Binder mutations at the interface with an alphaproteobacterial peroxiredoxin

The target was a thioredoxin-dependent peroxiredoxin from Alphaproteobacteria.

Target sequence: MLQNGDVFPSFIFGRAGGGEIHLPGDLAGGFGVILFHRGSWCPYCNAQLAEFARAADKFAEDGIRVVSVSTDDREKSEALVDKHKLGFPVGYSADARAVSAATGAFVNENPLALQATGFVIDPEGRIVTAVYSTRAIGRLMPADVLNFVRHFKSLAGN

Starting minibinder: RFKLGDETVRVLVEDEDGKKYIFYFEKTDEGIVVRDENGKIVEKLPKNKDSLSLAQIFEIIARIMLKEGKKKYKSVIIIEEKEQ

Structure prediction before any mutation:
């Protein structure tokens, strides 16, 4: 598992809709949220992403950007974006075992996928909290992120 | 929210001096307790029968760490479903 204070490991993923996602660099300059999830087949992942989409205005107010990534292929990931009108980058076709080896995220075996794993990183890309889960429930949600970031900011400057 | 009857929760904490802590959240007949890595109860949550939110976990860890004289620290929360 990643240690707090570690720089989030570097990844390049294909972005649904075209282009690439470069982590952690694409989130630099503000707080970032990185959501690995089980894929579009999982109802809890669909609900989580929909909640993050609804939090967009609050996240913008607090300087928080979101990226989500799964093992879904491009077509399924683009459908997920369209379904929930996701305004944040969605990475597709992640290598579940490579991501697990780099981050400690748990793997779902059948289908081969990442278990729900959330990270909050600071403006320099350092991990300030992480939530690991072995199954579909027990995942980072927008209210948790907002509360954490506001608390963290209150300590850092004041 | 999740139930400690169905899930286990442990939290790894590192303070700004690099000192590491492990806390375990446990369901008991009298509510939820938090134990350190030596099994000592460091917090009691009598109002929490069997369920927690991440917000509650963050608040409880902040309270424990304040008793240690630490306001600044980082945390890793690990939520594992019990085998059925």
């Amino acid at each position: 598992m990643l240690q707090n204070g570690d720089v989030f490991p570097s990844f390049i993923f294909g972005r649904a809709g075209g282009g690439e996602i470069h982590l952690p660099g694409d989130l630099a300059g503000g707080f970032g949220v990185i959501l690995f999830h089980r894929g579009s087949w999982c109802p809890y992942c669909n609900a989580q992403l929909a909640e993050f989409a609804r939090a967009a205005d609050k996240f913008a107010e607090d300087g928080i950007r979101v990226v989500s990534v799964s093992t879904d292929d491009r077509e399924k990931s683009e459908a997920l974006v369209d379904k929930h009108k996701l305004g944040f980058p969605v990475g597709y076709s992640a290598d579940a075992r490579a991501v697990s080896a780099a981050t400690g995220a748990f793997v779902n075996e059948n289908p081969l996928a990442l278990q729900a794993t959330g990270f909050v990183i600071d403006p320099e890309g350092r991990i300030v909290t992480a939530v690991y889960s072995t199954r579909a429930i027990g995942r980072l949600m927008p209210a948790d992120v907002l509360n954490f970031v506001r608390h963290f900011k209150s300590l850092a400057g004041n | 929210r999740f139930k400690l009857g169905d899930e286990t929760v442990r939290v790894l904490v590192e303070d700004e001096d690099g000192k590491k802590y492990i806390f375990y959240f446990e369901k008991t007949d009298e509510g939820i307790v938090v134990r350190d890595e030596n099994g000592k109860i460091v917090e009691k949550l009598p109002k929490n029968k069997d369920s927690l939110s991440l917000a509650q976990i963050f608040e409880i860890i902040a309270r424990i760490m304040l008793k240690e004289g630490k306001k600044k620290y980082k945390s890793v929360i690990i939520i594992e479903e019990k085998e059925q």

All structures and outcomes described here were computed, and none was measured.

1. The binder was mutated from L to A at position 12, F to I at 58 and I to W at 77. L12 had grazed target N4, F58 had rested on target F148, and I77 had contacted target V131 while pairing its backbone with A130 and Y132. Predicted binding moved in neither direction, so the starting design remained the incumbent. I58 kept its contact, while W77 reached target M1 and L2 in a shifted pose but lost the pairing. Gains and losses may have cancelled.

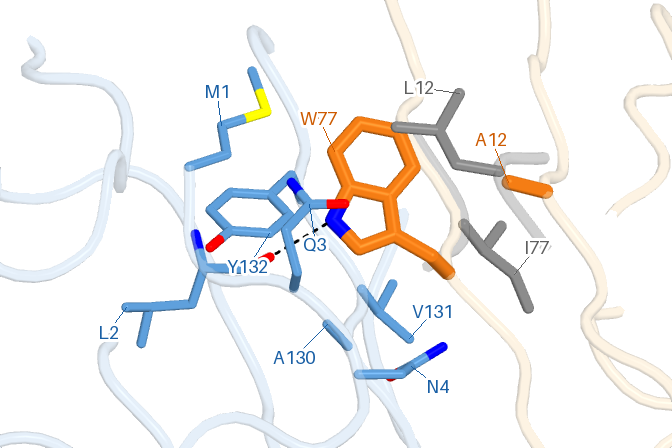
I to W at 77 and L to A at 12, with old side chains gray, new ones orange and target residues, including M1, N4 and Y132, blue. Throughout, dashed lines are the polar contacts of just the one model drawn; only those that persist from model to model count as bonds in the text.

2. This step combined P to V at position 46, off the interface, with F to E at 58 and V to K at 76. F58 had contacted target F148, and V76 target A130 and Y132. The expectation was weaker binding, and the incumbent stayed. E58 scarcely reached F148, and K76 traded A130 for target M1 and L2. Charges probably suited these nonpolar contacts poorly.

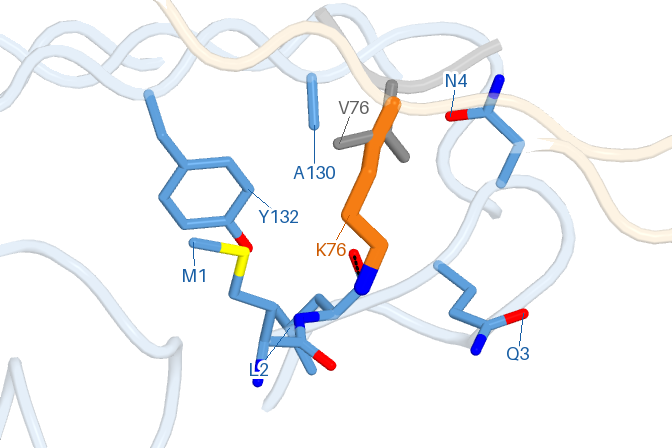
V to K at 76, with target M1, L2, A130 and Y132.

3. The mutation I to N at position 79 replaced a strand residue that lay against target G138 and paired with the backbone of Y132 and T134. It was predicted to be a large setback and was dropped. No reliable bound arrangement emerged, suggesting that the pairing needed support from a nonpolar side chain.

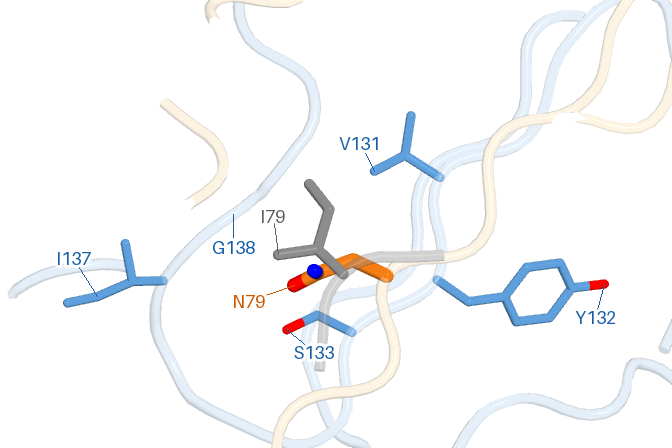
I to N at 79, with target V131, Y132 and G138.

4. Next came E to P at position 14, F to M at 58 and K to L at 71. The old residues had touched target N4 (lightly), F148 and L155, respectively. The modelled binding outlook was negative, and none was kept. M58 retained F148, but the other two contacts disappeared and the binder shifted. Proline, lacking a backbone hydrogen-bond donor, may have disturbed the first strand.

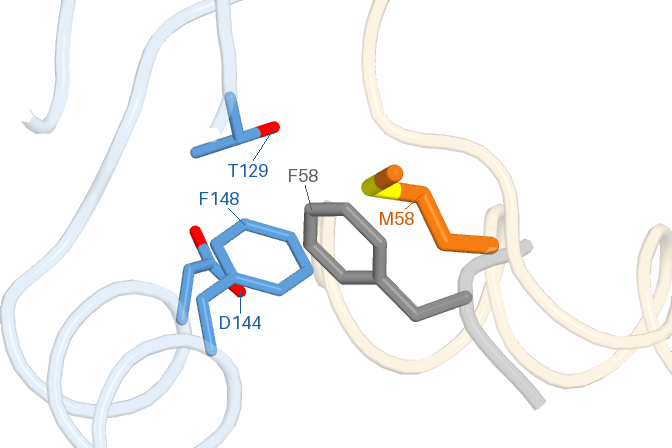
F to M at 58, with target T129, D144 and F148.

5. I to V at position 77 shortened the side chain lying on target V131. Predicted binding stayed about level, and the incumbent was retained. Valine preserved that contact and the backbone bonds to target A130 and Y132, so the extra carbon appeared dispensable.

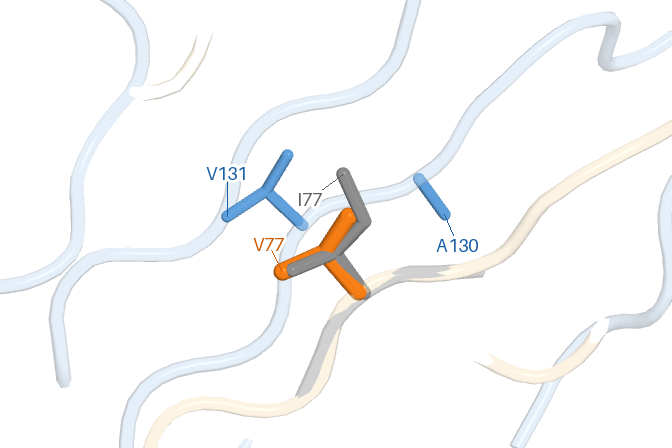
I to V at 77, with target A130 and V131.

6. I to W at position 78 enlarged a strand residue touching target M1 and Y132. The expectation was stronger binding, and this variant became the incumbent. W78 kept both partners and added target F106, plausibly because its broad ring spanned more of this nonpolar patch.

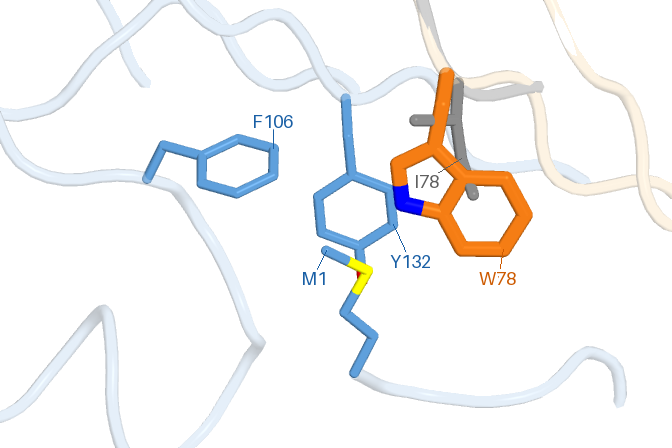
I to W at 78, with target M1, F106 and Y132.

7. This step introduced E to L at position 7, L to H at 54 and F to D at 58. E7 had formed a salt bridge with target R135, while on the helix L54 had contacted target V131, L140 and D144, and F58 also D144. The set was predicted to be a large setback and was discarded. The binder moved, L7 met target I137, and H54 left V131 and L140 for target T129. Lost nonpolar packing and an acid placed near D144 were plausible causes.

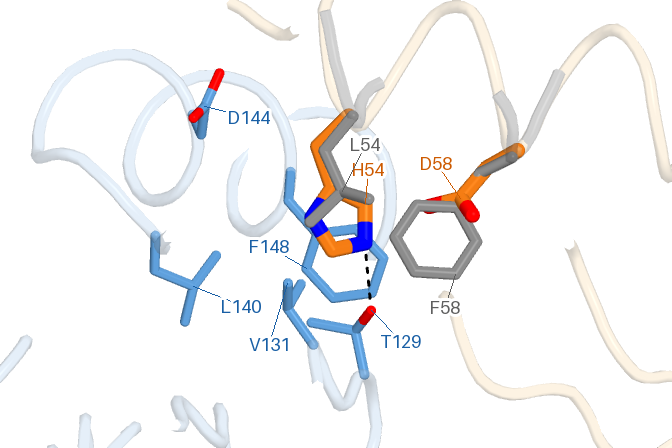
L to H at 54 and F to D at 58, with target V131, D144 and F148 and the old binder overlaid on the new pose.

8. A to I at position 55 altered a helix residue whose backbone hydrogen-bonded to target D144. The computed binding outlook was negative, and alanine stayed. I55 reached target N147 and H151, but the binder lost its salt bridge to target R135, its contact with L155 and a hydrogen bond to N4. In this background, accommodating the bulk apparently cost more than it returned.

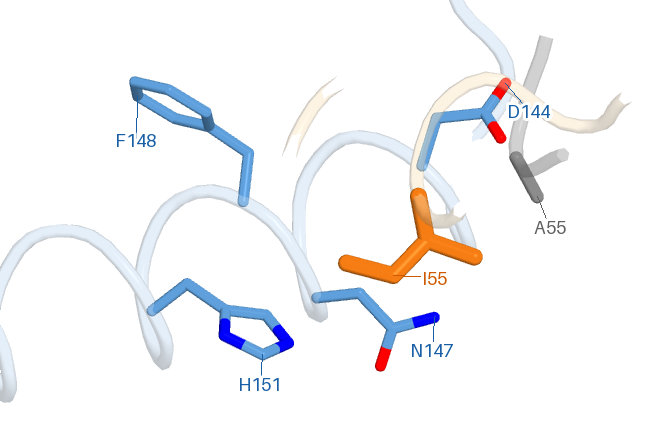
A to I at 55, with target D144, N147, F148 and H151.

9. The mutations were L to D at position 54, S to F at 75 and V to K at 76. L54 had contacted target V131, L140 and D144, S75 had hydrogen-bonded to target N4 and V128 through A130, and V76 had touched target A130 and Y132. Predicted binding moved sharply downward, and the incumbent stood. In an altered pose, D54 met target G138, F75 kept only the A130 bond, and K76 merely brushed Y132. Charging two nonpolar sites probably contributed.

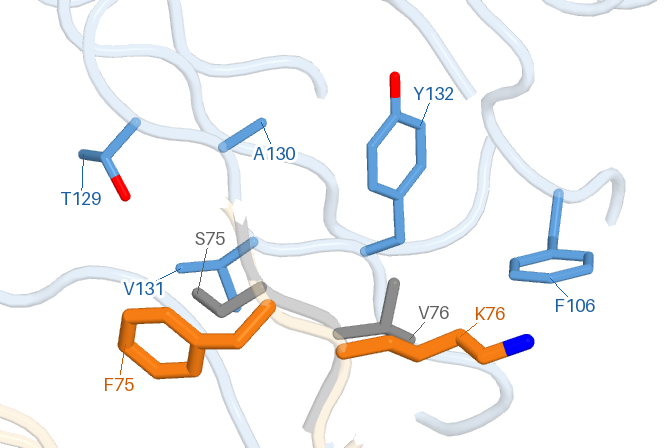
S to F at 75 and V to K at 76, with target T129, A130 and Y132 and the old binder overlaid on the new pose.

10. R to E at position 1 accompanied L to M at 54 and W to I at 78. R1 had grazed target I137, L54 had contacted target V131, L140 and D144, and W78 target M1, F106 and Y132. Stronger binding was expected, and all three were carried forward. E1 still grazed I137, M54 lay on V131 and target G138, and I78 kept only M1. New contacts from binder L12 and E14 to target N4, and from binder I79 to target S133, may have helped, though the mutated residues' own contacts did not explain the gain.

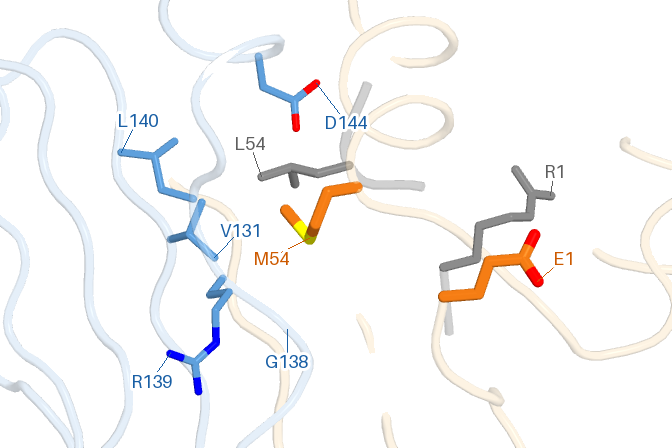
L to M at 54 and R to E at 1, with target V131, G138, L140 and D144.

11. This step made A to E at position 55, E to R at 80 and E to S at 81. A55 had brushed target D144, E80 had contacted target F106 and T134, and E81 had formed a salt bridge with target R135. The combination was modelled as a large setback and was not kept. E55 found no lasting partner, S81 lost the bridge, and R80 paired with the backbone of target Y132 and T134, suggesting that the strand had slipped out of register.

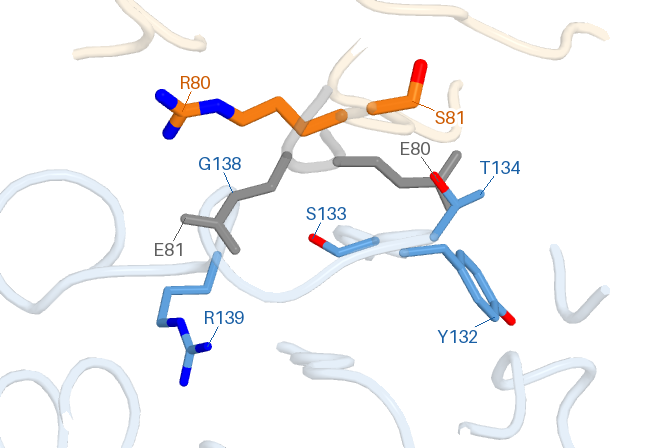
E to R at 80 and E to S at 81, with target Y132 and T134 and the old binder overlaid on the new pose.

12. E to Y at position 7 was joined by M to L at 54 and A to I at 55. E7 had formed a salt bridge with target R135, M54 had contacted target V131 and G138, and A55 had brushed target D144. The predicted binding outlook was positive, giving a new incumbent. The pose shifted, placing Y7 on target I137 and G138, L54 on target D144 and F148, and I55 on target N147, F148 and H151. Binder E1 gained a backbone bond to D144, and binder F2 met target V131 and R139. Since I55 alone had been unfavorable in step 8, its value probably depended on the surrounding residues and pose.

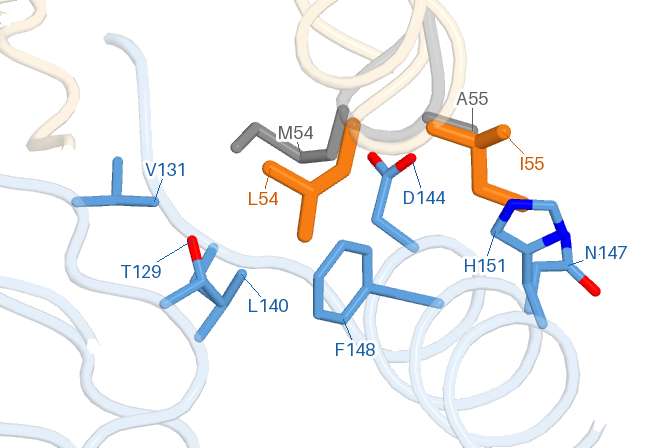
M to L at 54 and A to I at 55, with target D144, N147, F148 and H151 and the old binder overlaid on the new pose.

13. Next came L to E at position 12, N to G at 48 and S to Y at 75. L12 had grazed target M1, N48 had no stable partner, and the S75 backbone had bonded to target N4. Computed binding moved downward, and the incumbent stayed. Y75 added a hydrogen bond to target T129, but binder E1 and F2 lost the contacts gained in step 12, which may have outweighed it.

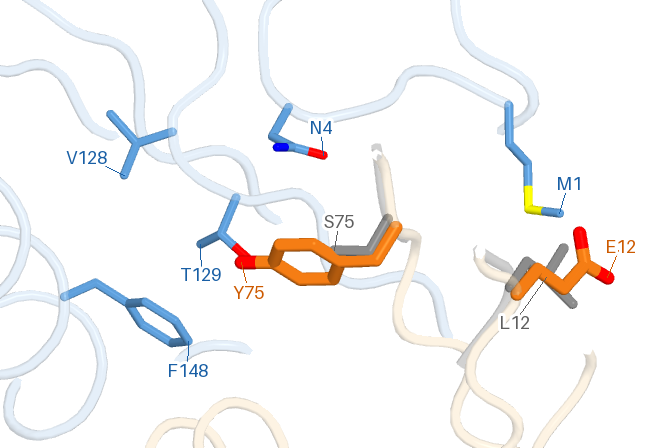
S to Y at 75 and L to E at 12, with target M1, N4 and T129.

14. The mutations were I to N at position 55, F to V at 58 and V to S at 76. I55 had contacted target N147, F148 and H151, F58 also F148, and V76 target M1 and Y132. Much weaker binding was expected, and the set was dropped. In a shifted pose V58 kept F148, while N55 and S76 made only hydrogen bonds, to target N147 and the target L2 backbone. These presumably could not replace the lost packing.

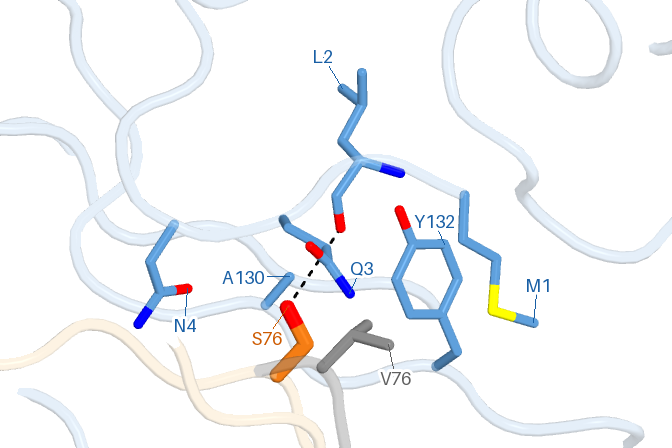
V to S at 76, with target M1, L2 and Y132.

15. S to N at position 75 changed a residue bonded through its backbone to target N4. It was predicted to be a wash, and serine stayed. N75 made the same bond, which probably depended little on the side chain.

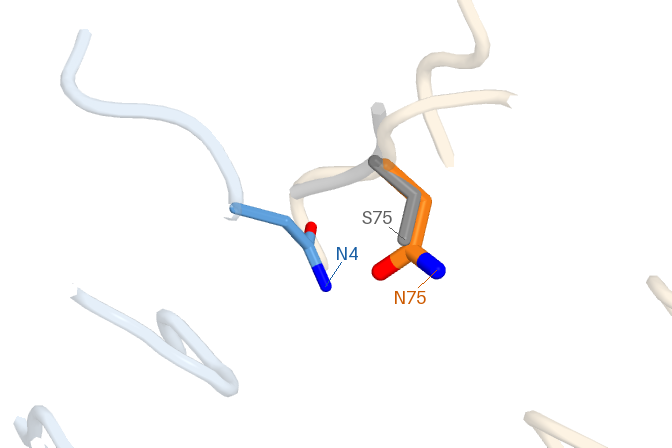
S to N at 75, with target N4.

16. This step combined T to I at position 8, S to G at 53 and I to F at 55. T8 had no stable partner, S53 had grazed target D144, and I55 had contacted target N147, F148 and H151. The modelled binding outlook was negative, and the incumbent held. F55 kept all three partners, but binder E1 and F2 lost their contacts with target D144, V131 and R139. The larger ring or the more flexible glycine may have unsettled the fit.

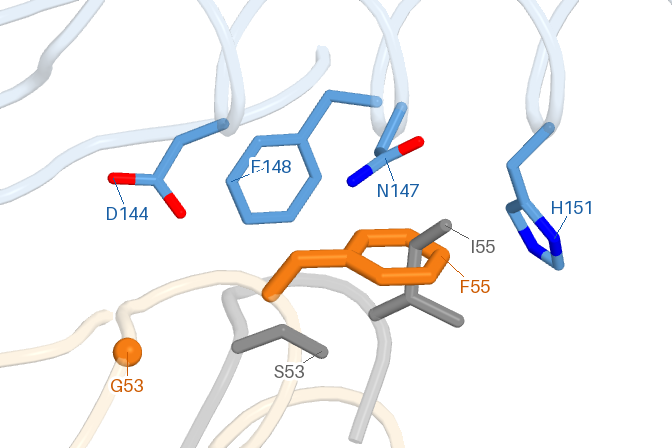
I to F at 55 and S to G at 53, with target D144, N147, F148 and H151.

17. K to E at position 19, off the interface, accompanied I to E at 55 and V to K at 76. I55 had rested on target N147, F148 and H151, and V76 on target M1 and Y132. Predicted binding moved sharply downward, and none was kept. The binder shifted, E55 only skimmed target D144 and N147, and K76 exchanged M1 for a bond to the target L2 backbone. Lost packing and repulsion from D144 were plausible reasons.

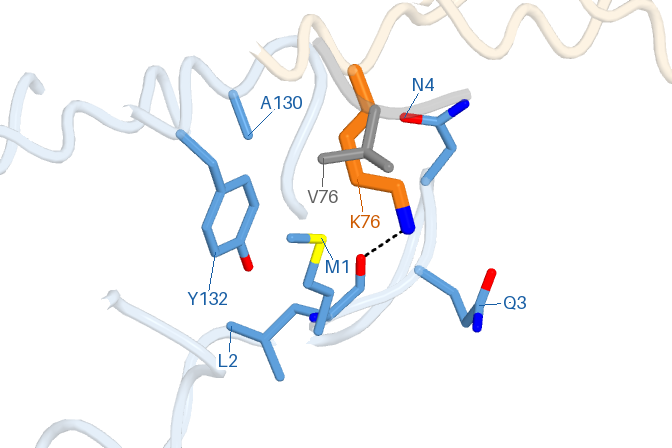
V to K at 76, with target M1, L2 and Y132.

The best design overall came from step 12 and was predicted to bind far better than the start, with a confidently modelled interface. Its net mutations were R to E at position 1, E to Y at 7 and A to I at 55.

Final sequence: EFKLGDYTVRVLVEDEDGKKYIFYFEKTDEGIVVRDENGKIVEKLPKNKDSLSLIQIFEIIARIMLKEGKKKYKSVIIIEEKEQ

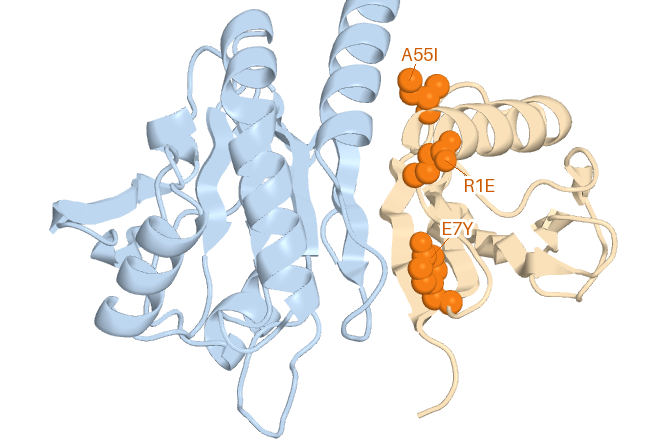
The final complex, with the target pale blue, the binder pale orange and side chains differing from the start as orange spheres.

The predictions favored a binder strand paired with target A130, Y132 and T134, carrying isoleucine or valine at 77 and isoleucine at 79. They favored nonpolar residues at 76 and 78 facing target M1, F106 and Y132; tryptophan at 78 helped on its own, although the best design had isoleucine. Small polar residues suited 75, and the best design kept glutamate at 81 beside target R135. Against the target helix from D144 to H151, the preferred binder face was hydrophobic, comprising L54, I55 and F58, with I55 favored only in a background that included binder E1 and Y7. The predictions argued against asparagine at 79 and, from combined mutations only, against charged or polar residues at 54, 55, 58 and 76, aromatic residues at 75, and replacing both glutamates at 80 and 81.